The starting design is a 64-residue minibinder that rests its first helix and its β-sheet against a strand-and-loop segment of the target, an acyl-CoA N-acyltransferase from Apiospora.

Target sequence: MSEDIAAKTAVDTHAAKPPLREVLVGSHAKLVPLSTLHSHELYMHLCKELQSSTFAYLGHGPFENEQEFETFIAQRVTPSTTIPSRESDPVFFAVITQQAILKEREGVTVVVAAPGSAVGYLALTDMNLAHRTIEIGPVTLAPVLQRTTASTEAVFLAMRYGLDTLGNRRLEWTCDSRNAGSRRAAERLGFTYEGTLRQHRIHRGRNRDTDLFSIIDGEEWDVRRKALESWLDPSNLVGGRQIRSLENVRGSMTMG

Starting design: GFLSEDDLVREAKRVVRTGEPSAAPLSDNYYIRIEREPGSRDALVFLMDKEDRVARVGTAKVPQ

Folding the sequences together gives this model.
Amino acid sequence: MSEDIAAKTAVDTHAAKPPLREVLVGSHAKLVPLSTLHSHELYMHLCKELQSSTFAYLGHGPFENEQEFETFIAQRVTPSTTIPSRESDPVFFAVITQQAILKEREGVTVVVAAPGSAVGYLALTDMNLAHRTIEIGPVTLAPVLQRTTASTEAVFLAMRYGLDTLGNRRLEWTCDSRNAGSRRAAERLGFTYEGTLRQHRIHRGRNRDTDLFSIIDGEEWDVRRKALESWLDPSNLVGGRQIRSLENVRGSMTMG
Amino acid sequence: GFLSEDDLVREAKRVVRTGEPSAAPLSDNYYIRIEREPGSRDALVFLMDKEDRVARVGTAKVPQ
Repeated sequence: MSEDIAAKTAVDTHAAKPPLREVLVGSHAKLVPLSTLHSHELYMHLCKELQSSTFAYLGHGPFENEQEFETFIAQRVTPSTTIPSRESDPVFFAVITQQAILKEREGVTVVVAAPGSAVGYLALTDMNLAHRTIEIGPVTLAPVLQRTTASTEAVFLAMRYGLDTLGNRRLEWTCDSRNAGSRRAAERLGFTYEGTLRQHRIHRGRNRDTDLFSIIDGEEWDVRRKALESWLDPSNLVGGRQIRSLENVRGSMTMG
Repeated sequence: GFLSEDDLVREAKRVVRTGEPSAAPLSDNYYIRIEREPGSRDALVFLMDKEDRVARVGTAKVPQ
């Protein structure tokens, strides 16, 4: 066939695996299948304050009361006996702390979340098993997780599951083009910007342009995965804080 | 939970000032205990599990 002369690269044609109701375990966080049993604690961490900020760029929220939030969570629980019926059907996880989350306030150590707390949720979505692509999102993490090792590890667990365990070639991250925080998170995690989809969605009666980011398998993911593993490694922690930034760790790997 | 971050700070400062220990629930499986450190004007902040074992230790130092 002359197409091999045209420099097309052969790829493995085995399909990716769909995400399942699995538990993904890290030292600082774990991802468990989302359940209605998480809804009260998630409500307390996500909805009691700063809802306008937390949900500003999402297609859902803010929530008027806990019952409305419980209904939202219940609709996103994937049945334990069901593979997603469509490739666009999200599989949601609760983000669970493995260790207490500590903050320093006025010289006092304050425990802002106990071990075993549900402090966020995220999904794997928009999967195409034949082309081996998947998107991570939405990623919704409570303010108590801001600037914590657990927040980065939670996302890393989903990234590794999507690329390594499920066998995808391409992991996608999308966000509202106005969402500077999400764009910075994607860039920090090592995603490559691919473009802005103009007039991509309508959210709550308003236009959304969507920034599109990706990580592809092979060498690109190898570098990003090793950087995250190194950043998370105990040797990079002093007093609960990383010695080197994730960007610095990754930069040293791409130069060598 | 039961105490806000401001309440915990206030309670820790009271323990540093008075020496009177404090304990307060944090969640179903954990509570906070605060005690002035022997021989010090600082306090220790203990995260306690439901079996009264220490899960973590922190400090409370009142700035001058």

On the binder's helix, Glu5 and Asp6 form salt bridges with target Arg105, and Lys13 with target Glu106. Leu8 lies against target Val110, while Val9 and Ala12 cover target Val108. Binder Thr59 and Lys61 make backbone hydrogen bonds with target Thr109 and Gly107, and side chains from the sheet meet target Leu102, Val111, Ala114 and Pro115. Residues numbered 100 or higher always belong to the target.

All structures and outcomes here are computed predictions, untested by experiment.

## Candidate 1: Leu8

Problem: Which direction does binding move with L8Q?

Solution: Sharply downward, in the prediction. Leu8 gives target Val110 a hydrophobic partner, and with glutamine there the binder cannot be placed reliably. Lost nonpolar contact may matter in this sequence, but there is no dependable structure to confirm it.

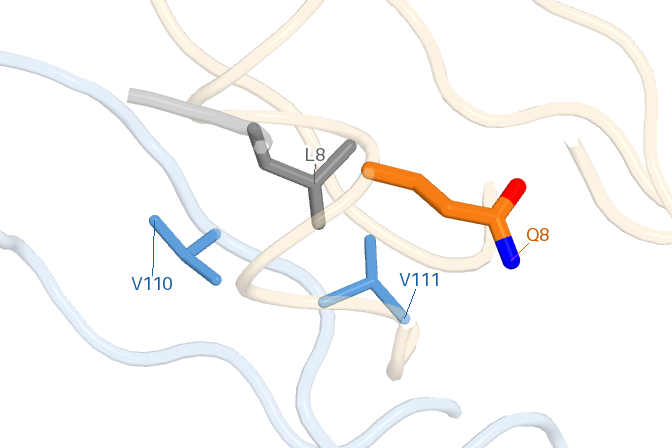
L8Q laid onto the earlier pose near target Val110 and Val111, with the old side chain gray, the new one orange and target residues blue. These views use one predicted model apiece and draw its polar contacts as dashes; only those that persist from model to model count as bonds in the text.

## Candidate 2: Val9

Problem: Is the V9M variant predicted to bind the target more strongly?

Solution: Yes, it appears to. Methionine keeps valine's contacts with target Arg105, Glu106 and Val108 and also reaches Val110, which plausibly helps here. V9M is carried forward.

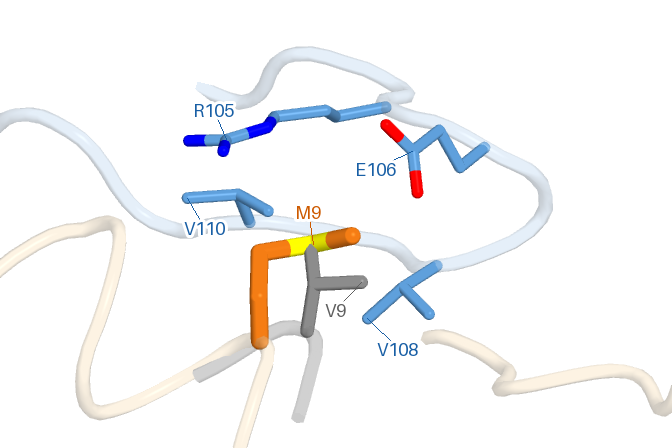
V9M beside target Arg105, Glu106, Val108 and Val110.

## Candidate 3: Ser4, Leu8 and Arg56

Problem: Could S4T/L8Q/R56A weaken the interaction with the target?

Solution: Unlikely; it is predicted to strengthen it greatly. Loop position 4 makes no lasting contact either way. Gln8 still lies against target Val110 and adds a hydrogen bond to the Val111 backbone. On the fourth strand, Arg56, by now only grazing target Ala100, gives way to an alanine that meets Leu102. Binder Leu26 loses target Ala114.

L8Q alone fares badly in the starting design, so context evidently matters, and no single substitution can take the credit. All three are carried forward.

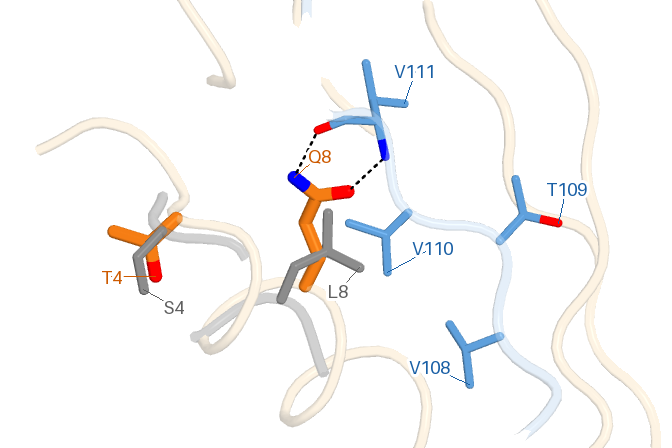
L8Q and S4T with target Val108, Thr109, Val110 and Val111.

## Candidate 4: Gln8, Met9 and Thr59

Problem: Does Q8K/M9F/T59I leave binding intact?

Solution: No, predicted binding is badly impaired, and no reliable pose emerges. The substitutions disturb both the helix over target Val110 and the strand residue bonded to Thr109. Lysine adds charge, phenylalanine adds bulk and isoleucine removes a hydroxyl, but their effects cannot be separated.

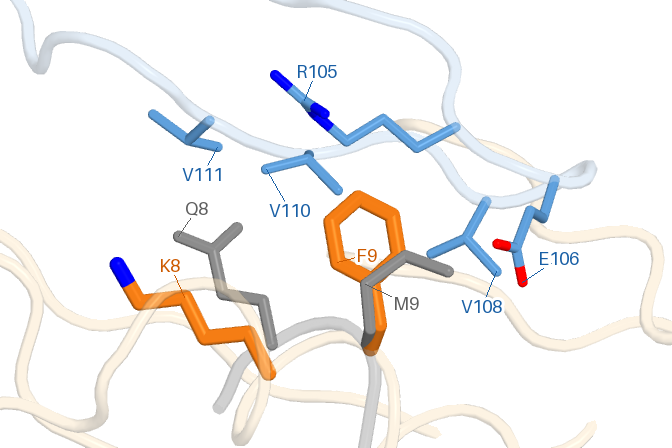
M9F and Q8K laid onto the earlier pose near target Arg105, Glu106, Val108, Val110 and Val111.

## Candidate 5: Lys61

Problem: Which way does binding move with K61L?

Solution: Far downward, according to the model, which cannot settle the binder on the target. Lys61, in a loop, bonds to target Gly107 through its backbone. Leucine could do the same, so that contact does not explain the loss.

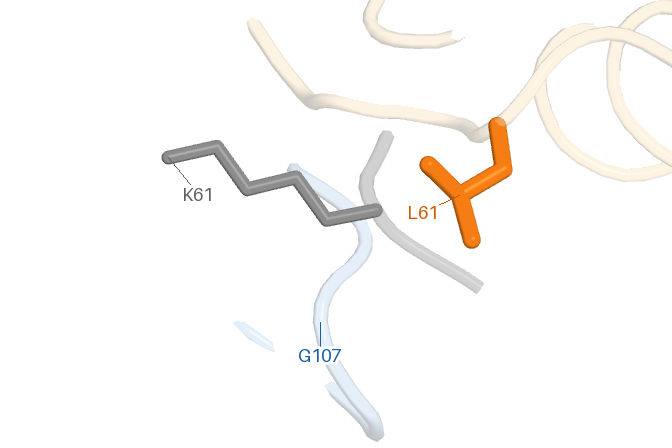
K61L laid onto the earlier pose beside target Gly107.

## Candidate 6: Met9

Problem: Is the M9V variant predicted to bind more strongly?

Solution: No, it appears comparable to the best design so far. Valine gives up target Val110 but holds Arg105, Glu106 and Val108. Methionine's extra reach seems to matter less with S4T/L8Q/R56A present. Met9 stays.

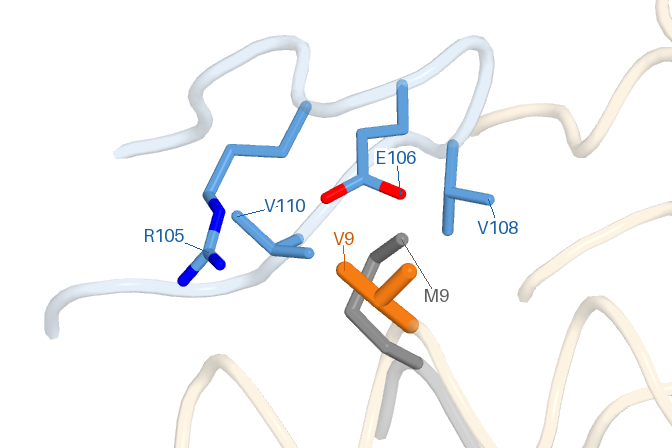
M9V against target Arg105, Glu106, Val108 and Val110.

## Candidate 7: Met9

Problem: Could M9D weaken the interaction?

Solution: Unlikely; it is expected to stay similar. The short, charged aspartate only brushes target Arg105, Val108 and Val110, and binder Ala12 loses Val108. Close packing at position 9 thus seems dispensable in this background, though methionine is retained.

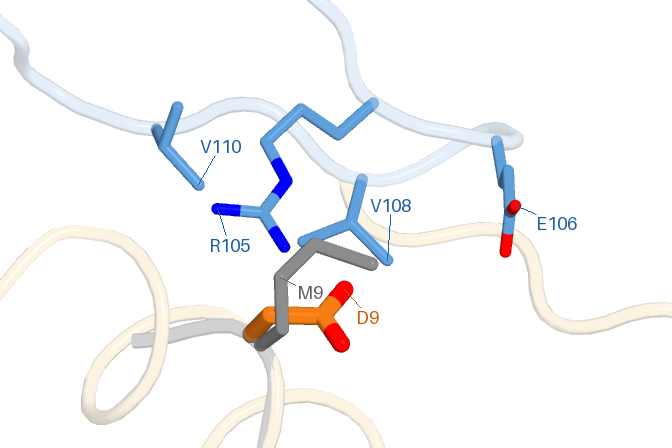
M9D near target Arg105, Glu106, Val108 and Val110.

## Candidate 8: Met9

Problem: Does M9I leave binding intact?

Solution: No, modelled binding falls steeply. Methionine spans target Arg105, Glu106, Val108 and Val110, whereas the isoleucine variant has no trustworthy placement. Branching near the helix backbone is a tempting explanation, but valine is branched too and is tolerated. The contacts leave this result unexplained.

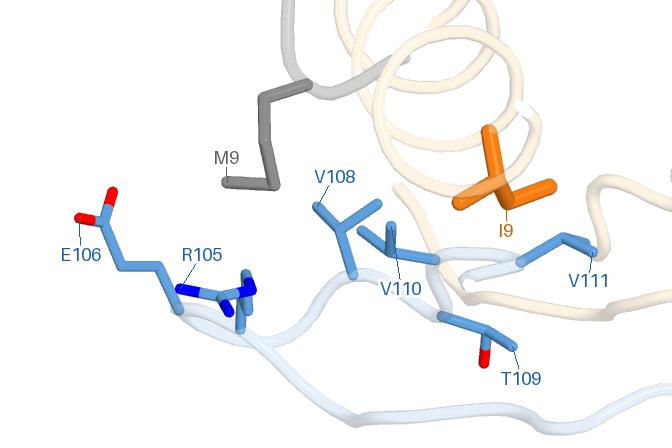
M9I laid onto the earlier pose near target Arg105, Glu106 and Val108 through Val111.

## Candidate 9: Ser27

Problem: Which direction does binding move with S27N?

Solution: Upward, the model predicts. Serine and asparagine at this first-strand position both merely skim target Ala114, so the contacts offer no clear reason. S27N joins the best design so far.

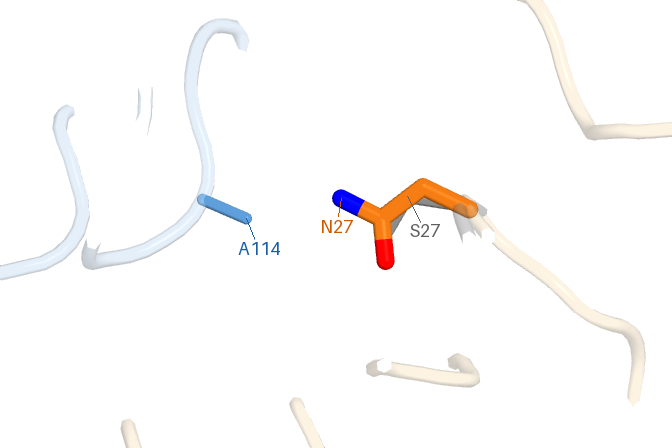
S27N beside target Ala114.

## Candidate 10: Gln8

Problem: Is the Q8F variant predicted to bind more strongly?

Solution: No, it appears to bind far more weakly. Gln8 now rests on target Val111 and hydrogen-bonds to its backbone. Phenylalanine cannot make that bond and finds no stable contact. The binder shifts, with Glu5 losing target Val110 and Val112 and Met9 losing Val110, which suggests that position 8 helps seat the helix.

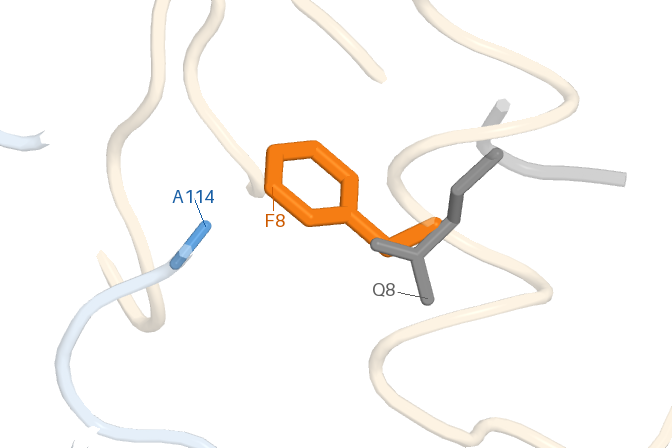
Q8F with the old binder laid onto the new pose, and target Ala114 drawn.

## Candidate 11: Gly58

Problem: Could G58L weaken the interaction?

Solution: Yes, it is predicted to weaken it greatly. Gly58, on the fourth strand, hardly reaches target Thr109, while leucine presses against both Thr109 and Leu102. Binder Gln8 gains Val110, but Glu5 loses it, Leu47 loses Val111 and Ala56 loses Leu102. The added bulk probably wedges its neighbours away from their partners.

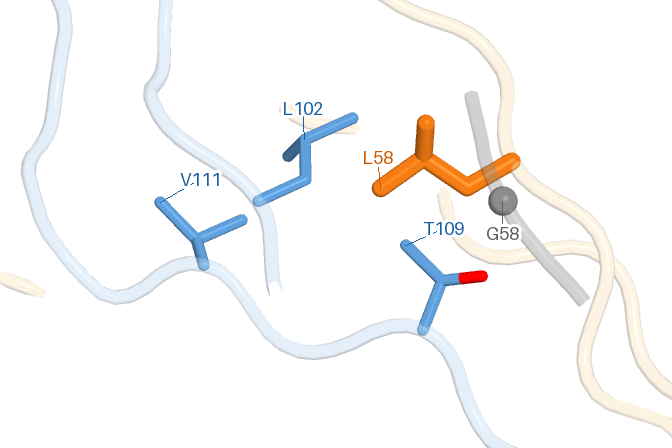
G58L among target Leu102, Thr109 and Val111.

## Candidate 12: Gln8, Met9 and Lys61

Problem: Does Q8Y/M9R/K61H leave binding intact?

Solution: No, computed binding is severely impaired. Tyr8 preserves the hydrogen bond to target Val111, and His61 the one to Gly107. Arg9 trades some packing for a salt bridge with target Glu106. However, binder Glu5 and Asp6 lose their salt bridges to Lys103 and Arg105, and Glu5 leaves Val112. Those losses may outweigh the new charge pair, though no one substitution can be blamed.

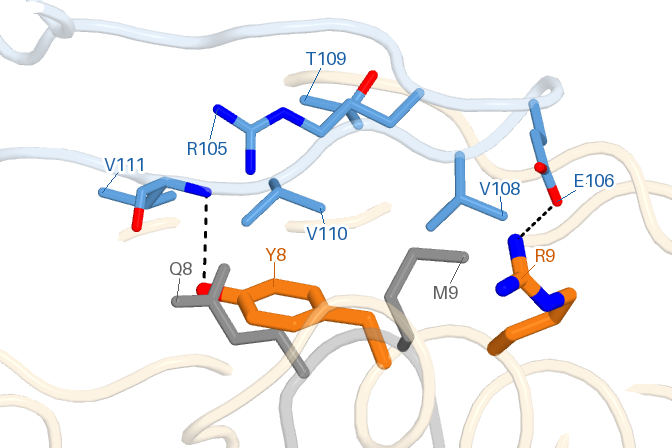
M9R and Q8Y with target Arg105, Glu106 and Val108 through Val111.

## Candidate 13: Met9, Leu26 and Glu37

Problem: Where does binding move with M9I/L26F/E37D?

Solution: Nowhere; the prediction stays about flat. Ile9 matches methionine's contacts, first-strand Phe26 extends beyond target Val111 to Ala113 and Ala114, and loop position 37 stays out of the interface. Binder Leu47 swaps Pro115 for Ala114, and Glu5 loses Val112. Isoleucine is tolerated this time, perhaps because of its companions or Asn27. The set is not kept.

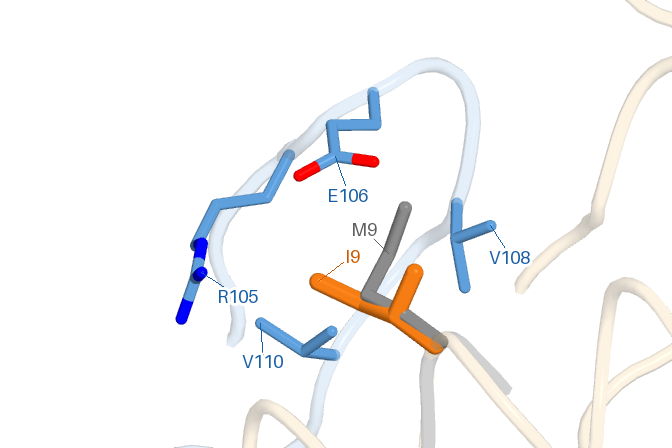
M9I against target Arg105, Glu106, Val108 and Val110.

## Candidate 14: Val45

Problem: Is the V45L variant predicted to bind more strongly?

Solution: No, it appears comparable. From the third strand, valine grazes target Thr109, and the longer leucine adds only a light touch on Val111. Binder Glu5 loses its salt bridge to Lys103 at little apparent cost. Val45 stays.

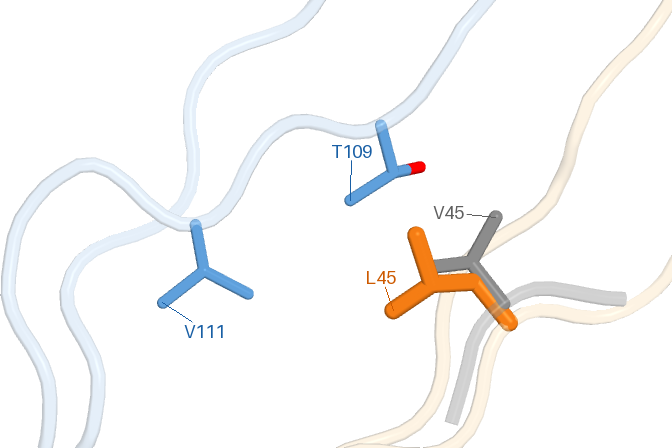
V45L near target Thr109 and Val111.

## Candidate 15: Glu5

Problem: Could E5L weaken the interaction?

Solution: Yes, a large loss is predicted, with no dependable pose. On the helix, Glu5 pairs with target Lys103 and lies across Val110 and Val112. Leucine cannot form the salt bridge, yet V45L loses that bridge harmlessly, so glutamate's broader fit or polarity may be what counts.

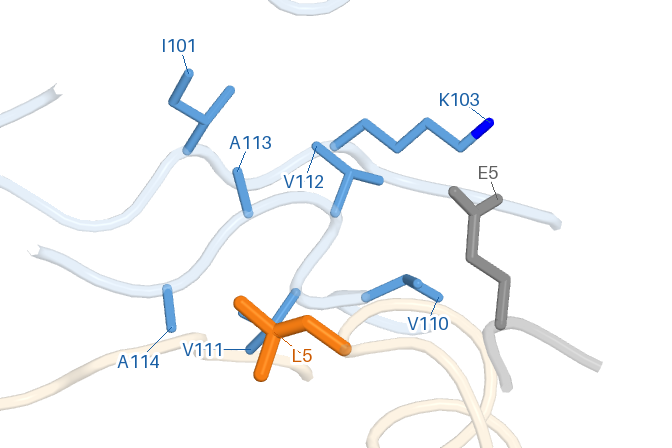
E5L laid onto the earlier pose near target Ile101, Lys103 and Val110 through Ala114.

## What the target wants

The best design overall is candidate 9, which carries S4T/L8Q/V9M/S27N/R56A and is predicted to bind far better than the start.

Final design: GFLTEDDQMREAKRVVRTGEPSAAPLNDNYYIRIEREPGSRDALVFLMDKEDRVAAVGTAKVPQ

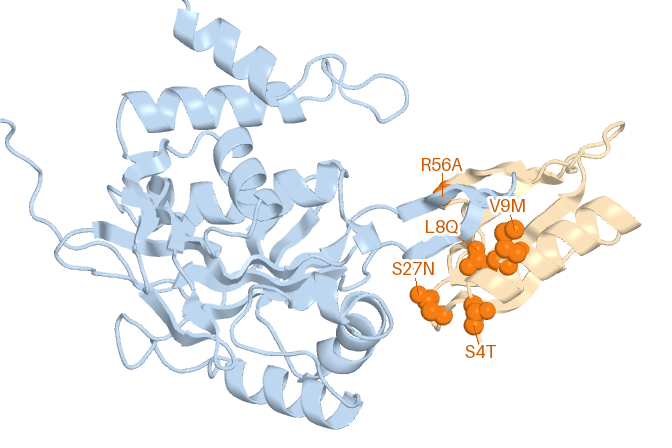
The whole final complex, with the target pale blue, the binder pale orange and side chains that differ from the start as orange spheres.

The predictions favor a binder that pairs its backbone with target Thr109 and Gly107, through Thr59 and Lys61, and covers the nonpolar surface alongside. Binder Leu26, Tyr30, Ile32 and Leu47 supply hydrophobic side chains for target Val111, Ala114 and Pro115, while Ala12 and Ala60 fit against Val108. Near target Leu102, small residues are favored, as with Ala56 and Gly58.

On the helix, the favored arrangement has acidic Glu5 and Asp6 facing target Lys103 and Arg105, basic Lys13 facing Glu106, and Gln8 bonding to the Val111 backbone, at least alongside Thr4 and Ala56. Position 9 accepts methionine, valine or aspartate, but isoleucine only in some contexts. Asparagine is preferred to serine at 27, for unclear reasons.

The predictions argue against leucine at 5, 58 or 61 and phenylalanine at 8, and they urge caution over any new contact that comes at the expense of several existing ones.